The target was an Fe2OG dioxygenase domain-containing protein from Heteroscleromorpha, a group of sponges. The sequence used may be just one domain of it.

Target sequence: MEDPIKWPPVFEELRPSLQDNQSMSPAITVAPFLKEGLSLSNALTPEECKAIVSLTESKGYQDASQYCYMYNDRYNDRYMSDDPKLSEFIWDRLKPYIPARVEAFDAQWSLEGLNTRFRFCKYVSGHYFGAHTDGIYTINSDHKSILTCMFYLNGTDEFEGGLTNFITHKTRKLKHSVTPEPGLCVIFPQANLDFYHEGTKVTSGVKYIMRTDVMYKRITS

The site consisted mostly of loops, with a few strand residues. It included a hydrophobic patch of Phe105, Trp109 and Ile136 beside Lys144, a polar loop from Thr168 to Thr171, and a stretch from Ala191 to Asp194. An 86-residue minibinder met it with a strand, an acidic loop and a helix.

Starting binder: EIKKFKFKDYNVILFQLSKNDFYLILISDDGVEDISGGDFKSQRYTVDDDDDEDFDEEDLILLVFNFLQFHLDDFDDFYIDDIKLV

A model of the two together, with the target as the first chain:
């Protein structure tokens, strides 16, 4: 069985503010980046983003800073939720855009769903996430996350800095930059040096994101 | 070129096949994982980035970290500093 619920869910408190998945306006649009990355515009409405930020602020963020994470530091605050219903809601909205099959780690993988654990991250002035690759969530050897699913809950009209920059691993040459905007979702491979990235320092204002994992099962041939 | 890394009770053998092309093998220390049982883990790994410089030790350790994170069924955070070139 999956891990027991550790962090309280938030879906029922959010539900009055969530848009029906079948009436999204504007429509979700998809742009690929870096071979295997996807950028989904309008994946949350501005109203949904504001509701999530307001609720998580009312619940309270806690310091989640970590020194020397993958040779680089992370400074942010975090709120955690184990939320099967929120996961199902986001999954229903995003499933049509997520690759049904991926090749990774010398294997073929079939799309299964989203991790029910959500990380809500808050970056105040001076906060950043040094360059890293994202970690994998493992249920067992045949059932793992392969992709990150990360939403920006606000944009650069509310903060300065705070870009997500995909860079080369040694010389840190910029390959692709994501400018945060509310409701933008990025999906990209985990544990993959071609997706080595950083969250640049927030120099004023406050940046908010919501993150989960895309779960896959190994296809045996 | 061949390099060996130690992580806890595991060894990782890294073959650098070309500038950006690697083959990694995970081997347990205790020897109970018999070759006849087929219990070692291995992976071909190609980095598509056109970085200006070759991989140094820290870059290779990051590759090994990603490899271990995938193949070890551990939910705890891994500390990259626990990986040592032998």
């Amino acid at each position: 069985m999956e891990d027991p619920i550790k962090w309280p869910p938030v879906f029922e408190e959010l539900r009055p503010s969530l848009q029906d998945n079948q009436s999204m306006s504007p429509a979700i649009t998809v742009a690929p980046f870096l071979k295997e990355g996807l950028s989904l515009s309008n994946a949350l409405t501005p109203e949904e983003c504001k509701a999530i930020v307001s609720l998580t602020e009312s619940k309270g963020y806690q310091d989640a800073s970590q020194y020397c994470y993958m040779y680089n530091d992370r400074y942010n605050d975090r709120y955690m939720s184990d939320d099967p219903k929120l996961s199902e809601f986001i999954w229903d909205r995003l499933k049509p855009y997520i690759p049904a099959r991926v090749e990774a780690f010398d294997a073929q993988w079939s799309l299964e769903g989203l991790n029910t654990r959500f990380r809500f991250c808050k970056y105040v002035s001076g906060h950043y996430f040094g360059a890293h690759t994202d970690g994998i969530y493992t249920i067992n050897s045949d059932h793992k996350s392969i992709l990150t699913c990360m939403f920006y809950l606000n944009g650069t009209d509310e903060f300065e800095g705070g870009l997500t920059n995909f860079i080369t691993h040694k010389t840190r040459k910029l390959k692709h930059s994501v400018t945060p905007e509310p409701g933008l979702c990025v999906i990209f491979p985990q544990a993959n040096l071609d997706f080595y990235h950083e969250g640049t320092k927030v120099t004023s204002g406050v940046k908010y994101i919501m993150r989960t994992d895309v779960m896959y099962k190994r296809i045996t041939s | 070129e061949i390099k060996k890394f130690k992580f806890k009770d595991y060894n990782v053998i890294l073959f650098q096949l070309s500038k950006n092309d690697f083959y990694l093998i995970l081997i347990s220390d205790d020897g109970v994982e018999d070759i006849s049982g087929g219990d070692f883990k291995s992976q071909r790994y190609t980095v598509d980035d056109d970085d200006d410089e070759d991989f140094d030790e820290e870059d290779l350790i990051l590759l090994v970290f990603n490899f271990l994170q995938f193949h070890l069924d551990d939910f705890d955070d891994f500390y990259i500093d626990d990986i040592k070139l032998v």

Nothing here was measured: the structures and the effects on binding are a prediction model's presumably reasonable guesses.

The first candidate put asparagine in place of the binder's Asp48 and isoleucine in place of both Leu62 and Phe67. As long as these were included, the binder was predicted to outbind the starting design, and it became the current lead. Asp48 had formed a salt bridge with the target's Lys35 but sat close to the like charge of Asp194. Asn48 gave up the bridge, kept its backbone hydrogen bond to Asp194 and added another bond to that residue. Position 62 shifted its packing from the target's Leu193 to Tyr71, while Ile67 only grazed Phe105. Relief of charge repulsion is a plausible explanation, though the three mutations were not separated.

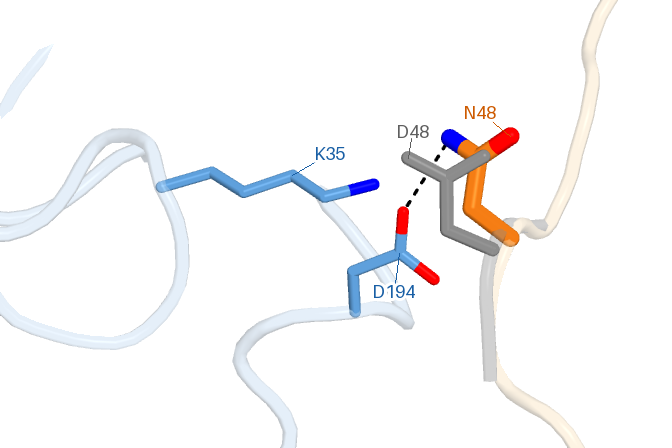
Asparagine in place of Asp48 near the target's Lys35 and Asp194, with the old side chain gray, the new one orange and target residues blue. These views use one predicted model apiece and draw its polar contacts as dashes; some don't hold up in repeat predictions, and the text doesn't count them.

Carrying histidine in place of Tyr45, asparagine in place of Asp51 and valine in place of Ile80, the binder was expected to attach far less firmly than the current lead. The model could not place it reliably, so only the old contacts offered clues. Tyr45 had rested on the target's Phe105 and hydrogen-bonded to the backbone of Ala191 and Leu193, which a shorter histidine might not reach. Asp51 had bonded to Thr168, Thr171 and the backbone of their loop, and Ile80 had touched the target's Tyr71.

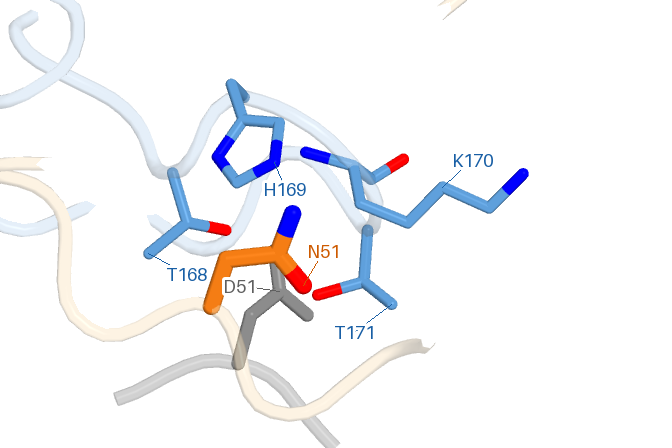
Asparagine in place of Asp51, overlaid on the earlier pose, with the target's Thr168, His169, Lys170 and Thr171.

Tryptophan in place of Asp73, leucine in place of Tyr79 and phenylalanine in place of Asp81 together seemed to hurt predicted binding badly, leaving no dependable pose. The old contacts did not explain this. Asp73 had merely brushed the target's Thr138 and Lys144, Asp81 had skimmed Cys68 to Met70, and Tyr79 had no stable partner.

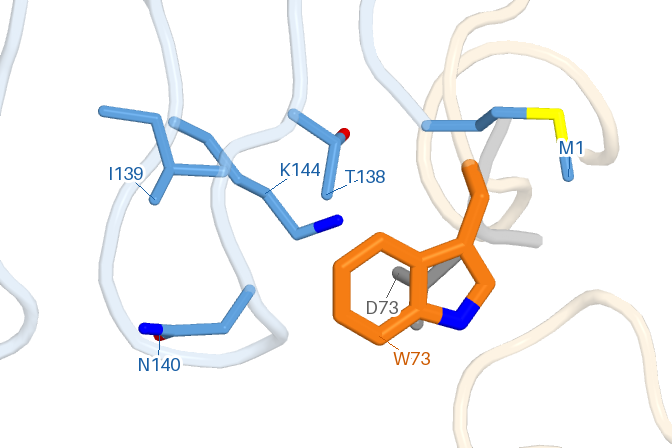
Tryptophan in place of Asp73, with target residues including Thr138, Ile139, Asn140 and Lys144.

Next came glutamate in place of Asp49, arginine in place of Glu53 and leucine in place of Phe55. I'd call this set a heavy loser for predicted binding, and its position on the target was unresolved. Asp49 had paired with the target's Lys175 and bonded through its backbone to Asp194, Glu53 had lain against Lys170 and Thr171, and Phe55 against His169. An arginine beside Lys170 could be repelled, but any of the three might have been responsible.

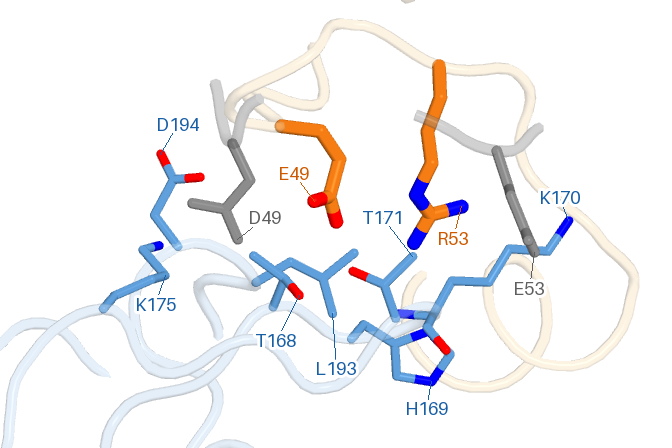
Glutamate in place of Asp49 and arginine in place of Glu53, with target residues including Lys170, Thr171, Lys175 and Asp194.

The variant with isoleucine in place of Phe70 probably bound much less strongly, according to the model. From the binder's helix, Phe70 had reached the target's Phe105, Trp109, Ile136 and Lys144. Isoleucine lost Ile136 and the backbone hydrogen bond to Lys144, and although the neighboring Gln69 and Leu72 picked up similar contacts, others fell away farther off. Since this was a lone mutation, I infer that the patch needed the breadth of an aromatic ring and that hydrophobicity alone was not enough.

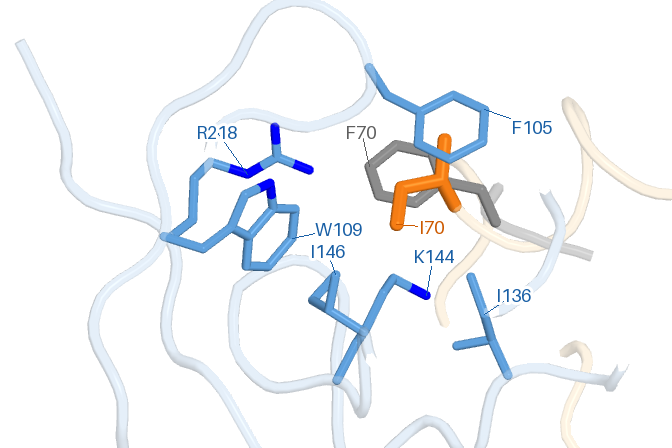
Isoleucine in place of Phe70, with target residues including Phe105, Trp109, Ile136 and Lys144.

The binder bearing tyrosine in place of Asp52 was modelled as sticking far worse than the current lead, with no convincing placement. Asp52 had only just reached the target's Lys173, so lost contacts hardly accounted for it. Perhaps the aspartate helped shape the binder's loop, or its charge suited the nearby lysines.

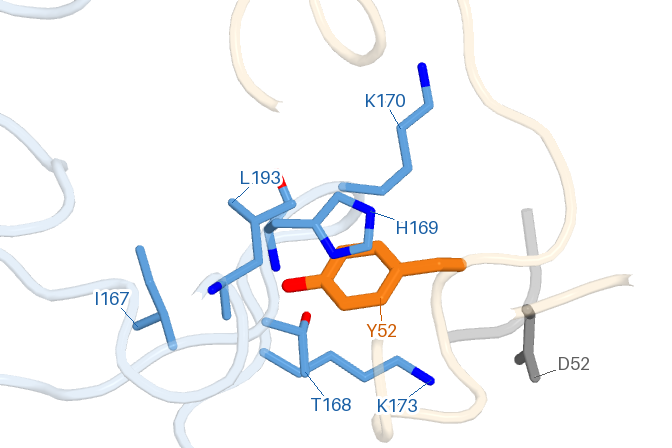
Tyrosine in place of Asp52, overlaid on the earlier pose, with target residues including His169, Lys170 and Lys173.

As long as it included aspartate in place of Asn48, arginine in place of Gln69 and glutamate in place of Asp73, the binder was predicted to underperform the current lead by a wide margin. No trustworthy complex emerged. Aspartate would restore the like charge beside the target's Asp194, but the starting design had tolerated that. Gln69 had fitted against Gly135 and bonded to the backbone of Ile136, where a long, charged arginine might sit poorly. Asp73 had been marginal.

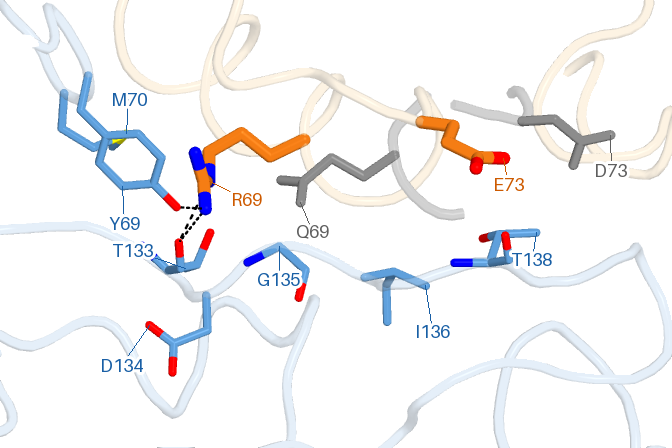
Arginine in place of Gln69 and glutamate in place of Asp73, with target residues including Thr133, Gly135, Ile136 and Thr138.

Carrying glutamate in place of Asp54, alanine in place of Asp56 and aspartate in place of Glu58, the binder was computed to attach much less firmly. Position 54 still only grazed the target's Lys170, and position 58 had no steady partner either way. Alanine, however, removed the salt bridge from Asp56 to Lys170, and the bridge from the binder's Asp59 went too. New contacts to that lysine from Glu53 and Phe55 apparently did not compensate.

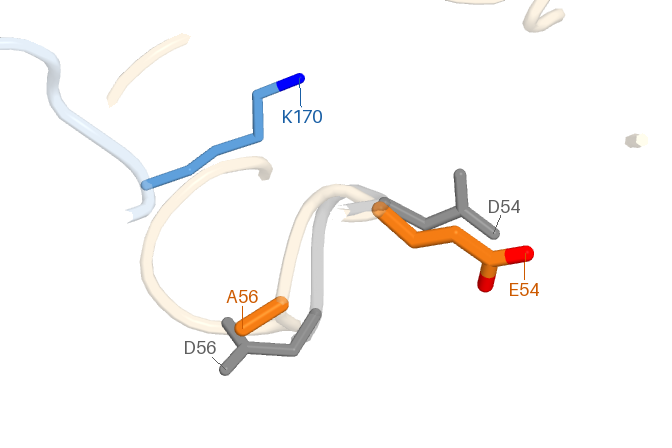
Glutamate in place of Asp54 and alanine in place of Asp56, with the target's Lys170.

Tryptophan in place of both Gln43 and Ile62, with glutamate in place of Asp51, seemed very damaging to predicted binding. Gln43 had touched the target's Phe105 and hydrogen-bonded to Asp106, whereas Trp43 did neither. Glu51 kept the old hydrogen bonds but no longer packed against Thr171. Trp62 added His132 and His169 to its contact with the target's Tyr71, while the binder's Phe55 left His169 and Asp56 lost its salt bridge. The large ring may have displaced its neighbors.

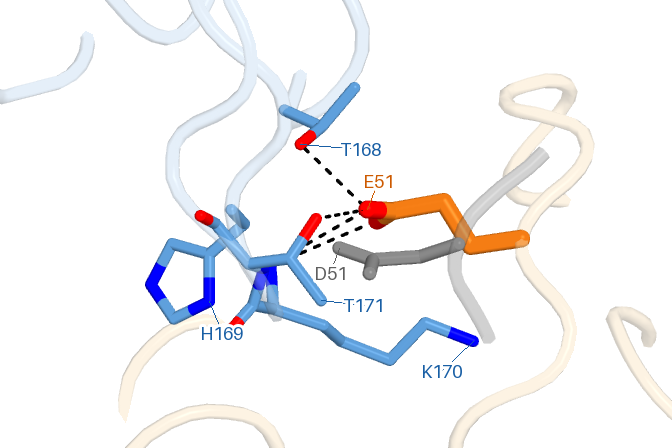
Glutamate in place of Asp51, with the target's Thr168, His169, Lys170 and Thr171.

Another candidate put asparagine in place of Asp49, serine in place of Glu53 and valine in place of Ile62. I'd call it a major loss for predicted binding, and the model settled on no pose. It removed the charge that had paired with the target's Lys175 and shortened the side chains lying against Lys170, Thr171 and Tyr71. Their separate costs could not be told apart.

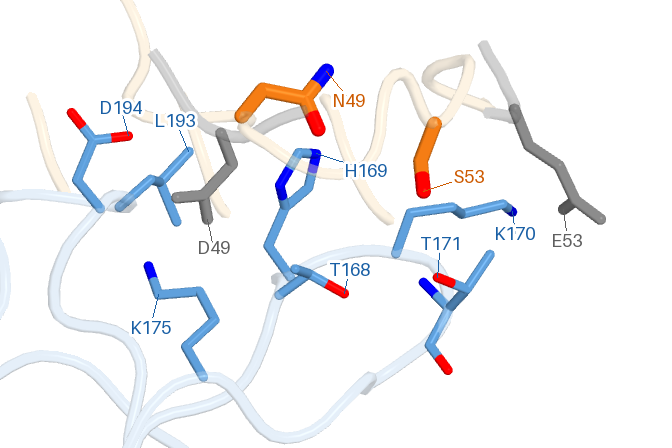
Asparagine in place of Asp49 and serine in place of Glu53, overlaid on the earlier pose, with target residues including Lys170, Thr171 and Lys175.

The variant with tyrosine in place of Glu53 probably bound far less strongly, the prediction giving no credible arrangement. Glu53 had lain along the target's Lys170 and Thr171, and here it was the only residue changed. Arginine, serine and tyrosine all lack its negative charge, so a preference for an acid near that lysine would fit all three results, even without a salt bridge.

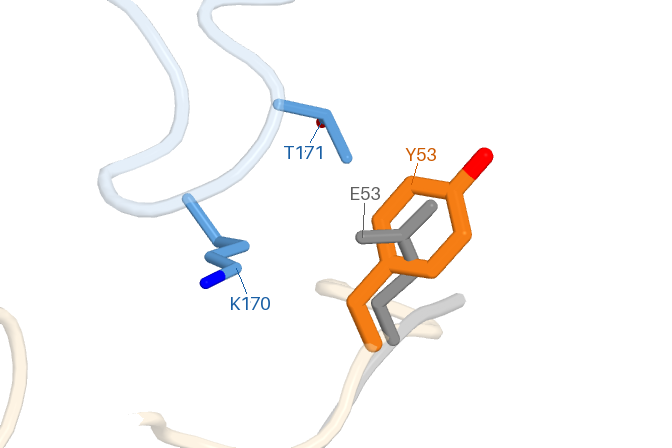
Tyrosine in place of Glu53, with the target's Lys170 and Thr171.

The binder bearing lysine in place of Gln43, asparagine in place of Gln69 and serine in place of Asp73 was expected to stick much worse than the current lead. Its placement was uncertain. Lysine might have seemed a good partner for the target's Asp106, but the set removed both glutamines that had hydrogen-bonded to the target. The shorter Asn69 may have fallen short of the Ile136 backbone, while Asp73 had little contact to lose.

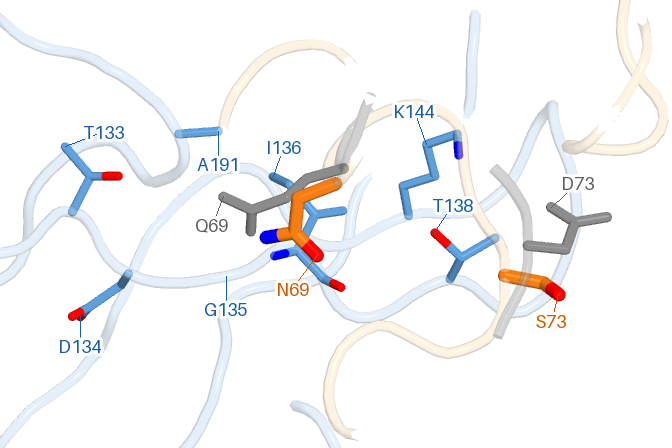
Asparagine in place of Gln69 and serine in place of Asp73, with target residues including Gly135, Ile136, Thr138 and Lys144.

As long as methionine stood in place of both Tyr45 and Gln69, with asparagine in place of Asp49, the binder was predicted to fall far behind the current lead, again without a reliable pose. Methionine could not reproduce the hydrogen bonds from Tyr45 and Gln69 to the target's backbone, and Asn49 could not form a salt bridge with Lys175. Those losses may have added up.

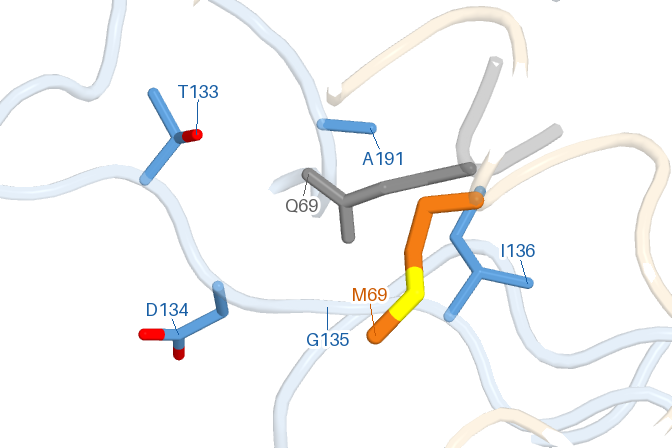
Methionine in place of Gln69, with target residues including Thr133, Gly135, Ile136 and Ala191.

Carrying tyrosine in place of Phe55, the binder was predicted to attach more firmly, and this became the current lead. The ring traded its contact with the target's His169 for Lys170. The binder's Asp51 and Glu53 gained backbone hydrogen bonds to that lysine, and Asp59 packed against it. Asp51 did lose its earlier bond to the lysine's backbone, and Tyr45 and Val47 each lost a contact. The added hydroxyl was the only chemical change, so a more polar ring presumably suited this polar loop.

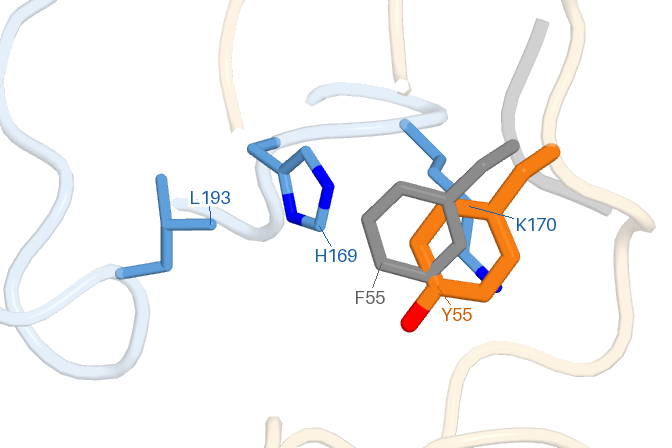
Tyrosine in place of Phe55, with the target's His169, Lys170 and Leu193.

Aspartate in place of Ser36, tyrosine in place of the binder's His71 and asparagine in place of Asp77 together seemed to help predicted binding, and all were kept. Ser36 had scarcely reached the target's Ser141, whereas Asp36 packed against it and formed salt bridges with Lys144 and Arg218. His71 had lacked a steady partner, but the new tyrosine rested on Phe105. Position 77 stayed out of contact. The first two mutations were the likelier contributors, though neither was tested alone.

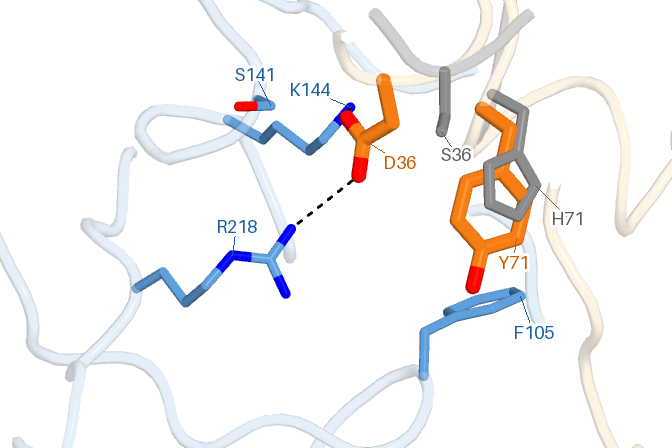
Aspartate in place of Ser36 and tyrosine in place of His71, with the target's Phe105, Ser141, Lys144 and Arg218.

That candidate was the best overall, with a confidently modelled interface and predicted binding far better than at the start. It carried Asp36, Asn48, Tyr55, Ile62, Ile67, Tyr71 and Asn77.

Final binder: EIKKFKFKDYNVILFQLSKNDFYLILISDDGVEDIDGGDFKSQRYTVNDDDDEDYDEEDLIILVFNILQFYLDDFDNFYIDDIKLV

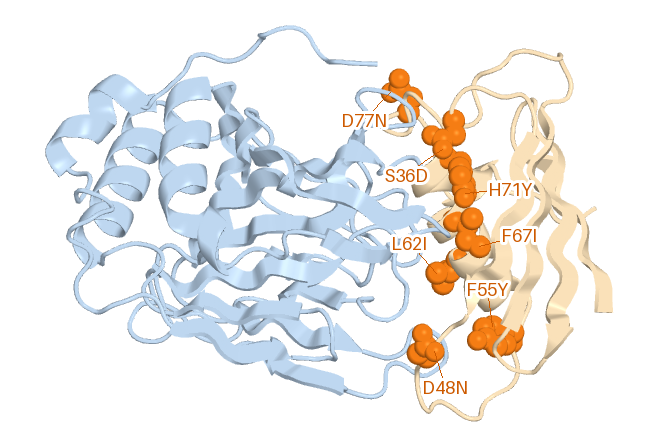
The whole final complex, with the target pale blue, the binder pale orange and side chains that differ from the start as orange spheres.

The predictions favored aromatic residues at binder positions 45, 70 and 71 around the target's Phe105, with the firmest evidence for Phe70. Along the target's loop from Thr168 to Thr171, they favored glutamate at 53, tyrosine at 55 and the hydrogen bonds of Asp51, with Asp52 retained beside them. Less directly, they supported an acid at 36 facing Lys144 and Arg218, a neutral amide at 48 beside Asp194, isoleucine at 62 and hydrogen-bonding glutamines at 43 and 69. The binder's Asn66, never mutated, also bonded to Thr133 and the backbone of Ala191 and Asn192. Asp49 and Asp56 seemed worth keeping, although they were changed only in groups and their salt bridges were absent from the final model. The predictions argued against replacing the ring at 70 with isoleucine, swapping the acids at 52 or 53 for tyrosine and, more tentatively, adding bulky hydrophobic residues at the edge of the interface.